The target was ribosome-binding factor A from an Elusimicrobiota bacterium.

Target sequence: MLSNCREIMKTSPYTRAQRIKSLLHREIAKLLYSMKDPRATNVTITEVKLSADLRDATVYYTVYDKNSLEQVKQMFESSKGYIRSKIAEKLALKHAIQLHFVFDKFLERSTNVLFILDKIKNEKDKR

Starting binder sequence: MDDFDIVLLNFAIDVYENGSSKEMVRRYKRKIIREARKSGMPEDEDEVDHMMRHIIRKVKKMQ

Co-folded model of the target and the binder:
Amino acid sequence: MLSNCREIMKTSPYTRAQRIKSLLHREIAKLLYSMKDPRATNVTITEVKLSADLRDATVYYTVYDKNSLEQVKQMFESSKGYIRSKIAEKLALKHAIQLHFVFDKFLERSTNVLFILDKIKNEKDKR
Amino acid sequence: MDDFDIVLLNFAIDVYENGSSKEMVRRYKRKIIREARKSGMPEDEDEVDHMMRHIIRKVKKMQ
């Protein structure tokens, strides 16, 4: 009995963390849509970073319309308790994961840089 | 392309050509924070770390 529990825990520690990350990403996105809050309409979750103890998650997001960024920040501040509670309910956790919403302000810049690098690489391949 | 973007591009090229080491990442992180400060952007280290990890992951997929 105990060896089976131990074996299950041994085979999936990082797989469990990856599953929780994926669940958080999907469920937070679904919840934002279901809230019917116009401030959440243009939000995309870009990455979820989970702490090693699984108690804290940093949720990186971007907005399609940068003019709405301050409204989106207000929405997260006013709704983070509600979001945390709903996610804890959905994941059936005894302790809710603390959520930290962070605007991914460098995403566009890093994307542009990667595009340039890819063009340089592809031009070398054509030669 | 401003000085911040140039530092990012040099970082990406360096990762592509030489891989990433802890020392190289540390050197570029200091440069990136300095350039963000000069441009009036917030210099949150966690956000810079996130951006640098993103670049490393994407560059490795190009290889």

All structures and effects on binding were computed, and none has been tested by experiment.

In the mutant with glycine in place of binder Glu47, recognition of the target was predicted to be about that of the parent sequence (the best design at each stage, here the starting one). Glu47, in the third helix, had formed a salt bridge with target Lys105 and packed against target Val102 and Phe106. Glycine only grazed target Tyr60 and Phe106, but binder Val48, Met51 and His54 gained packing on target Phe106, Ser110 and Leu107, respectively, which may have offset the loss. The change was not kept.

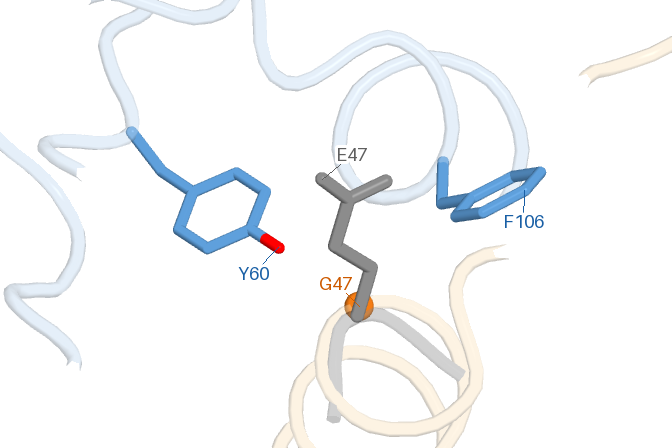
Glycine in place of binder Glu47 near target Tyr60 and Phe106, with the old binder laid onto the new pose (old side chain gray, new orange, target residues blue). In every panel, a dashed line is a polar contact in that particular model; only those that persist from model to model count as bonds in the text.

Aspartate in place of Pro42 in the binder was expected to raise affinity for the target. Both residues, in the loop before the third helix, made a backbone hydrogen bond to target Lys105, so the contacts did not explain the gain. A negative charge near the lysine, or a less constrained loop, might have helped. This mutant became the parent sequence.

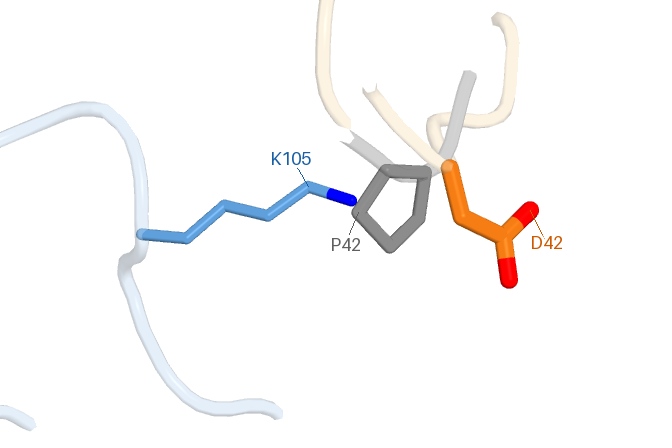
Aspartate in place of binder Pro42, with target Lys105.

Set against this new parent sequence, the mutant with tyrosine in place of Ala12 was predicted to perform far worse. Ala12, in the first helix, had lightly touched target Val113 and Leu117, whereas the mutant could not be placed reliably on the target. The space between the helices was probably too small for an aromatic ring, and alanine was retained.

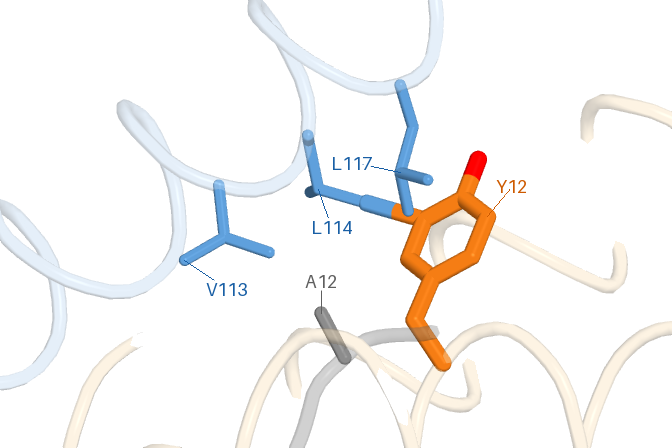
Tyrosine in place of binder Ala12, with target Val113, Leu114 and Leu117.

With phenylalanine in place of binder Leu8, modeled recognition of the target was poorer. Leucine had packed from the first helix against target Arg109 and Val113. Phenylalanine made only glancing contact with Val113, and binder Met62 lost its packing on target Leu114. The rigid ring seemed to fit less well than the branched aliphatic chain, perhaps shifting the binder, and the change was dropped.

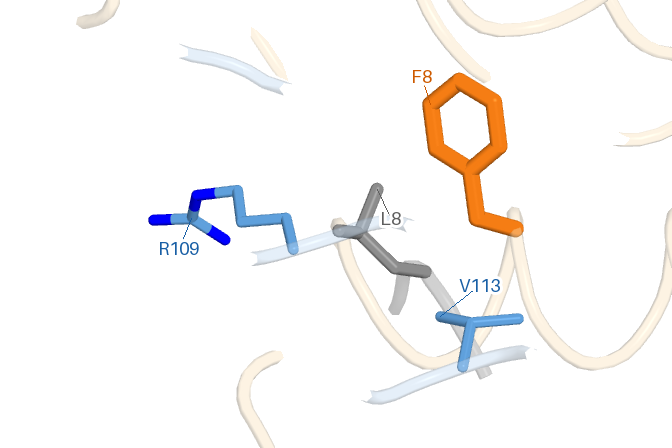
Phenylalanine in place of binder Leu8, with target Arg109 and Val113.

Glutamate in place of Met51, in the binder's third helix, was expected to lower affinity. Like methionine, it packed on target Phe106, and it added a hydrogen bond to target Ser110, but it also brought a negative charge close to target Asp104. Repulsion and the cost of partly burying a carboxylate plausibly outweighed the new bond. Methionine stayed.

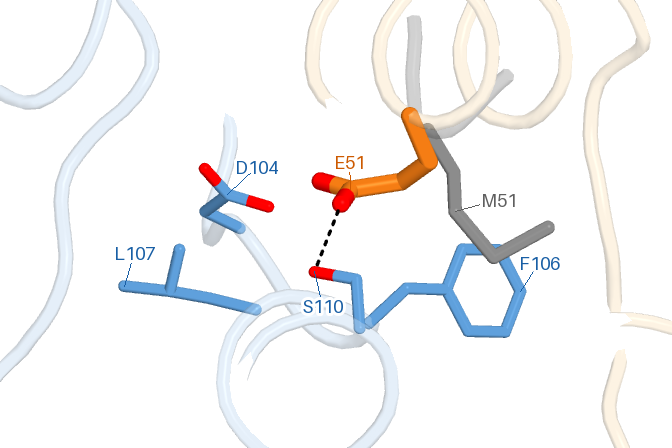
Glutamate in place of binder Met51, with target Asp104, Phe106, Leu107 and Ser110.

The mutant carrying histidine in place of Tyr16 roughly matched the parent sequence in the predictions. Tyrosine had rested on target Leu117 and Lys121 from the first helix, and the smaller histidine scarcely reached either. Close packing at this edge of the interface therefore appeared to contribute little. The change was not adopted.

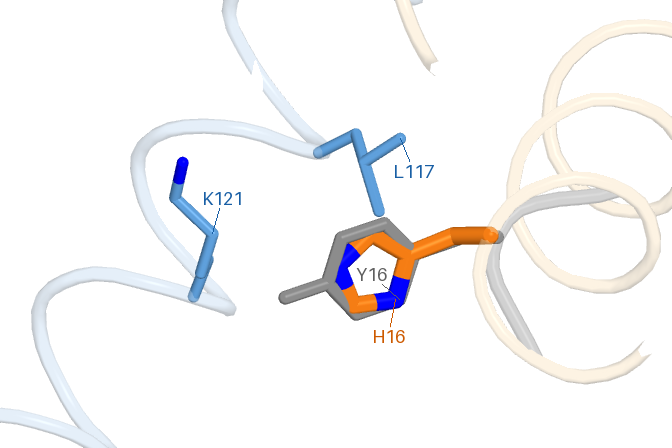
Histidine in place of binder Tyr16, with target Leu117 and Lys121.

When asparagine stood in place of binder Lys58, predicted recognition was intact. Both side chains packed from the third helix against target Leu114, suggesting that this contact needed neither the length nor the charge of lysine. The parent sequence was unchanged.

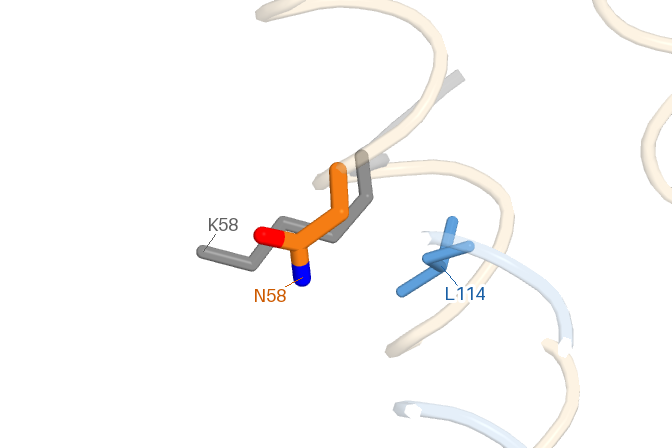
Asparagine in place of binder Lys58, with target Leu114.

Together, glutamate in place of Asp2, leucine in place of His54, threonine in place of Val59 and alanine in place of Met62 were expected to lower affinity sharply. No dependable binding mode emerged. In the parent sequence, Asp2 had formed a salt bridge with target Arg109, and His54 and Val59 had packed on target Leu107 and Leu117, respectively. Met62 had covered target Leu114, Leu117 and Asp118, with a backbone hydrogen bond to target Lys121. A polar residue at 59 and a short one at 62 could have weakened this hydrophobic patch, but no change was tested alone. All were discarded.

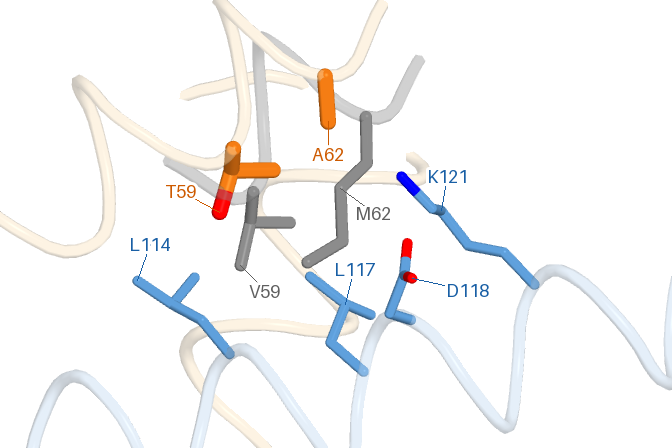
Alanine in place of binder Met62 and threonine in place of Val59, with target Leu114, Leu117, Asp118 and Lys121.

Compared with the parent sequence, the mutant with valine in place of Glu43 was predicted to bind about equally well. The loop glutamate had packed on target Phe106, while valine only brushed that ring and target Lys105. The acidic group seemed dispensable, although a hydrophobic replacement did not by itself ensure closer packing. Valine was not carried forward.

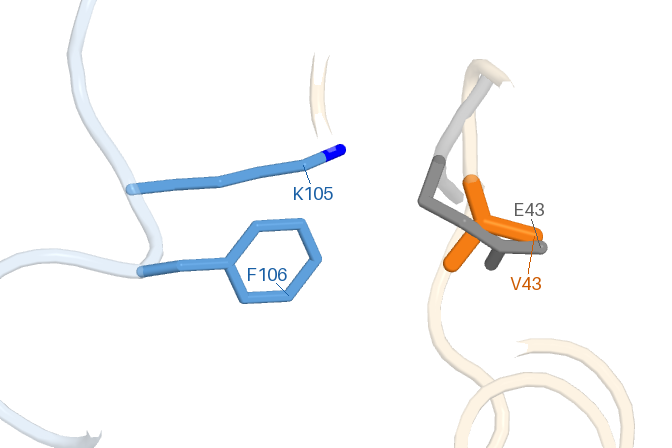
Valine in place of binder Glu43, with target Lys105 and Phe106.

In the mutant with arginine in place of His54, recognition of the target was predicted to be better. Arginine preserved the packing that histidine had made from the third helix on target Leu107, and added a salt bridge to target Asp104 and a hydrogen bond to target Ser110. Its long chain and positively charged tip apparently suited this mixed surface, where glutamate at nearby binder position 51 had met a like charge. This mutant became the parent sequence.

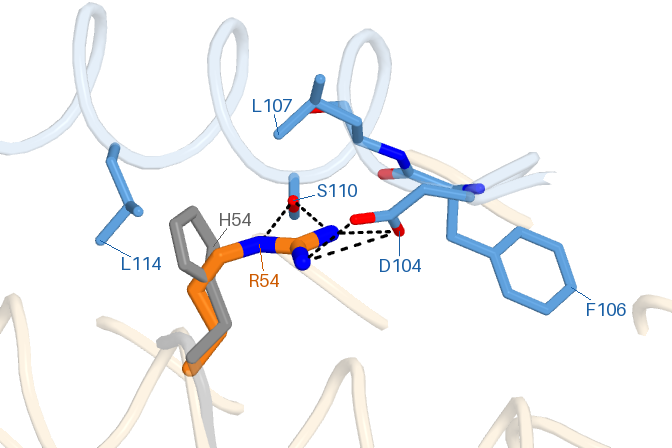
Arginine in place of binder His54, with target Asp104, Phe106, Leu107, Ser110 and Leu114.

Glutamate in place of Lys22 in the binder was expected to leave affinity intact. Neither residue made lasting contact with the target from this site in the second helix, which probably explained why reversing the charge mattered so little. Lysine was retained.

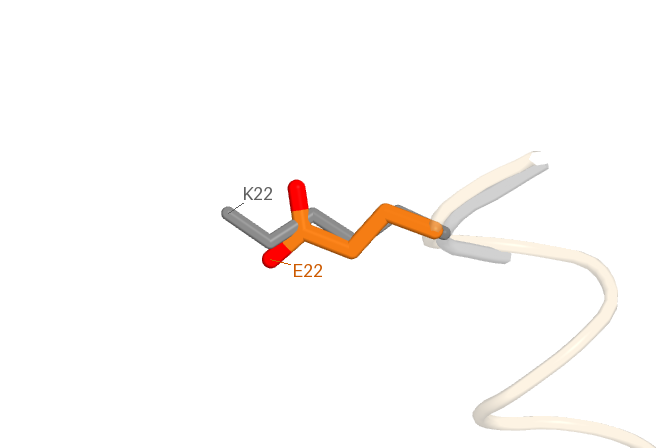
Glutamate in place of binder Lys22, with no target residue close enough to be drawn.

A mutant combining tyrosine in place of Asp2, glutamate in place of Asp5, phenylalanine in place of Leu8 and isoleucine in place of Ala12 fell far below the parent sequence in predicted binding. Its position on the target was uncertain. Both aspartates had formed salt bridges with target Arg109, Leu8 had packed on target Arg109 and Val113, and Ala12 had lain lightly against target Val113 and Leu117. Phenylalanine at 8 had already been unfavorable alone, and removing a charge at 2 or crowding position 12 may have added to the cost. The set was rejected.

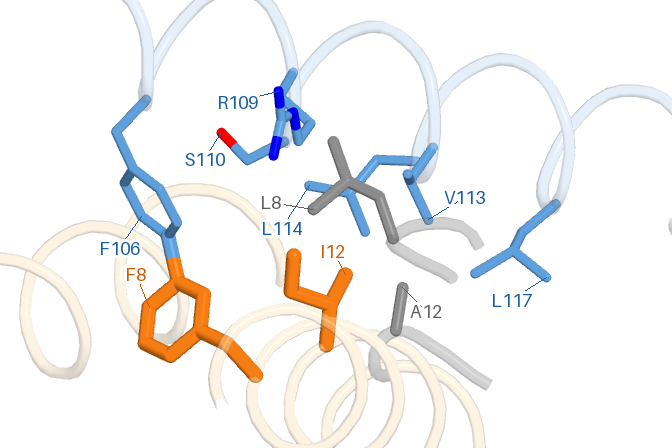
Isoleucine in place of binder Ala12 and phenylalanine in place of Leu8, with target Phe106, Arg109, Ser110, Val113, Leu114 and Leu117.

With leucine in place of Ile13, arginine in place of Lys38, isoleucine in place of Met41 and alanine in place of Glu43, modeled recognition improved. Leu13, in the first helix, packed on target Leu117, which isoleucine had only grazed. In the loop of this parent sequence, Met41 had just reached target Phe106 and Arg109, and Glu43 target Lys105; Ile41 and Ala43 both settled against Phe106. Binder Asp42 also gained a salt bridge to Lys105. Position 38, in the second helix, had no persistent target contact before or after. Closer hydrophobic packing and the new ion pair were plausible causes, though no single change could be credited. All four entered the parent sequence.

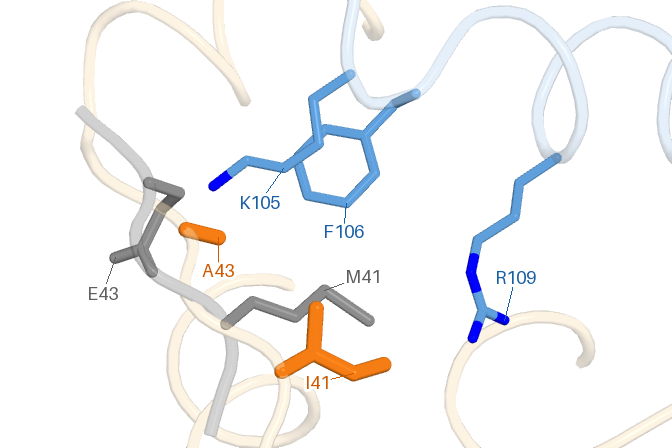
Isoleucine in place of binder Met41 and alanine in place of Glu43, with target Lys105, Phe106 and Arg109.

Tyrosine in place of Leu8, arginine in place of Met51, histidine in place of Arg57 and isoleucine in place of Met62 were jointly expected to reduce affinity greatly. The modeling gave no trustworthy complex. Leu8 had packed on target Val113, Met51 on target Phe106, and Met62 on target Leu114, Leu117 and Asp118, while Arg57 had formed a salt bridge with target Glu47. A ring at 8 and a charge at 51 echoed earlier unfavorable changes, but the individual effects could not be separated. None was kept.

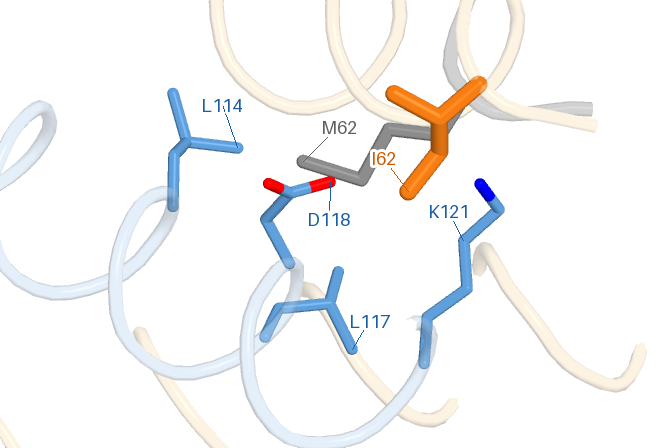
Isoleucine in place of binder Met62, with the mutant laid onto the earlier design's pose and target Leu114, Leu117, Asp118 and Lys121 drawn.

The mutant with glutamate in place of Arg53 stood about level with the parent sequence in predicted binding. Arginine, in the third helix, had packed on target Lys49 despite their like charges. Glutamate formed a salt bridge with that lysine, and binder Glu17 gained one with target Lys124. The contacts did not explain the lack of benefit, although ion pairs exposed to water often add little. Arginine remained.

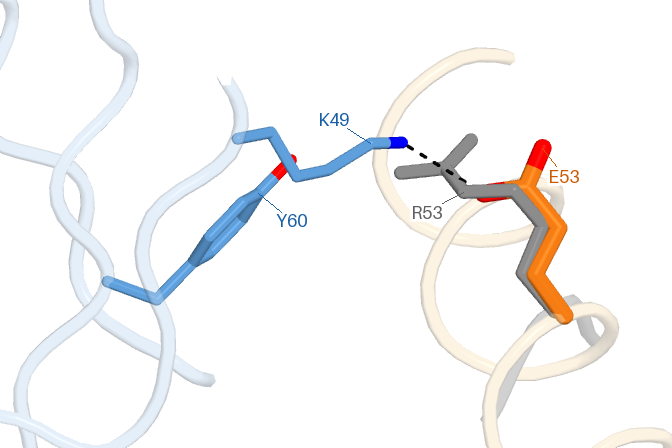
Glutamate in place of binder Arg53, with target Lys49 and Tyr60.

In the mutant with tyrosine in place of Phe4, alanine in place of Leu13, phenylalanine in place of Tyr16 and tyrosine in place of Arg53, predicted recognition was much poorer. The new rings at 4 and 16 kept the old packing, on target Phe106 and Arg109 and on target Leu117 and Lys121, respectively. Ala13, however, hardly reached Leu117, and Tyr53 lost contact with target Lys49. Elsewhere, binder Ala43 left Phe106, and binder His50 and Arg54 lost their hydrogen bonds to target Asp104 and Ser110, respectively. New packing by binder Leu9 on Leu117 and Val48 on Phe106 apparently did not compensate. These scattered effects suggested a shifted interface that could not be traced to one change, and the set was dropped.

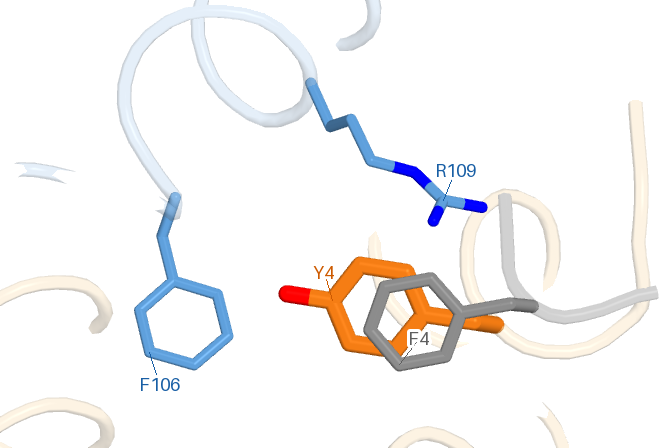
Tyrosine in place of binder Phe4, with target Phe106 and Arg109.

Asparagine in place of Lys58, now made in the later parent sequence, was expected to leave affinity essentially unaltered. It again preserved the packing on target Leu114, indicating tolerance in both backgrounds. Lysine was kept.

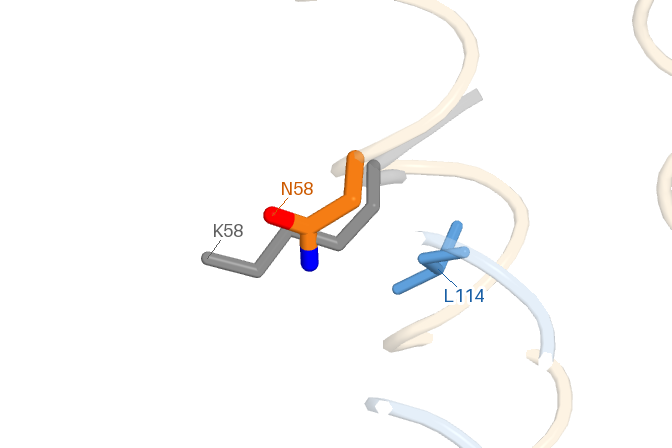
Asparagine in place of binder Lys58, with target Leu114.

Relative to the parent sequence, the mutant with alanine in place of Val7 was predicted to perform about the same. Unlike its neighbor Leu8, this first-helix residue had no sustained contact with the target in either form, so its size probably mattered little. The change was not retained.

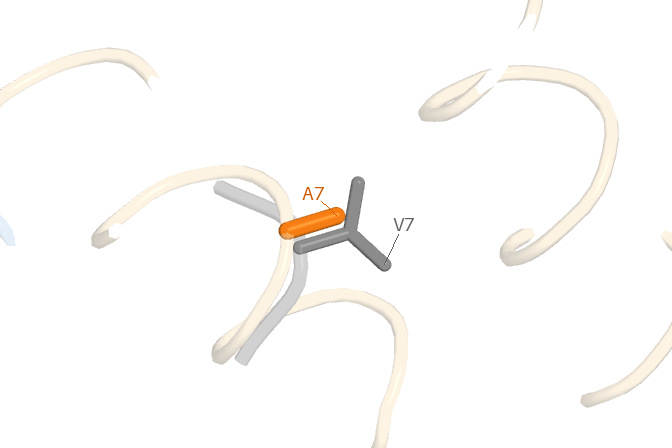
Alanine in place of binder Val7, with no target residue close enough to be drawn.

The best design thus differed from the start by Leu13, Arg38, Ile41, Asp42, Ala43 and Arg54. It was predicted to bind far better than the starting design, and its interface was modeled with confidence.

Final binder sequence: MDDFDIVLLNFALDVYENGSSKEMVRRYKRKIIREARRSGIDADEDEVDHMMRRIIRKVKKMQ

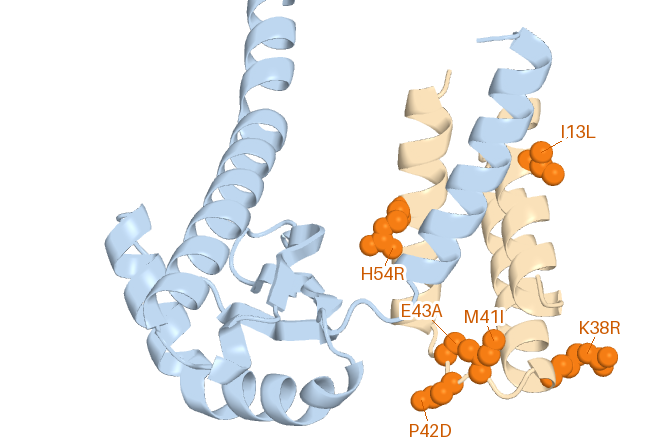
The final complex, with the target pale blue, the binder pale orange and side chains that differ from the start shown as orange spheres.

Overall, the predictions favored hydrophobic coverage of target Phe106 and of the helical face bearing Val113, Leu114, Ile116 and Leu117. Binder Phe4, Ile41, Ala43 and Met51 surrounded Phe106, while Leu8, Leu9, Leu13, Val59 and Met62 lay along the helix. Around this core, they favored aspartate at binder position 42 beside target Lys105, and arginine at 54 reaching target Asp104 and Ser110. Salt bridges from binder Asp2 and Asp5 to target Arg109, and from binder Arg57 to target Glu47, persisted but were never tested singly. The changes to avoid were aromatic rings at binder positions 8 and 12 and a negative charge at 51. Shortening Leu13 or Met62 was also suspect, though tried only in combination. Binder positions 7, 16, 22, 47, 53 and 58 tolerated the single changes made there without predicted gain.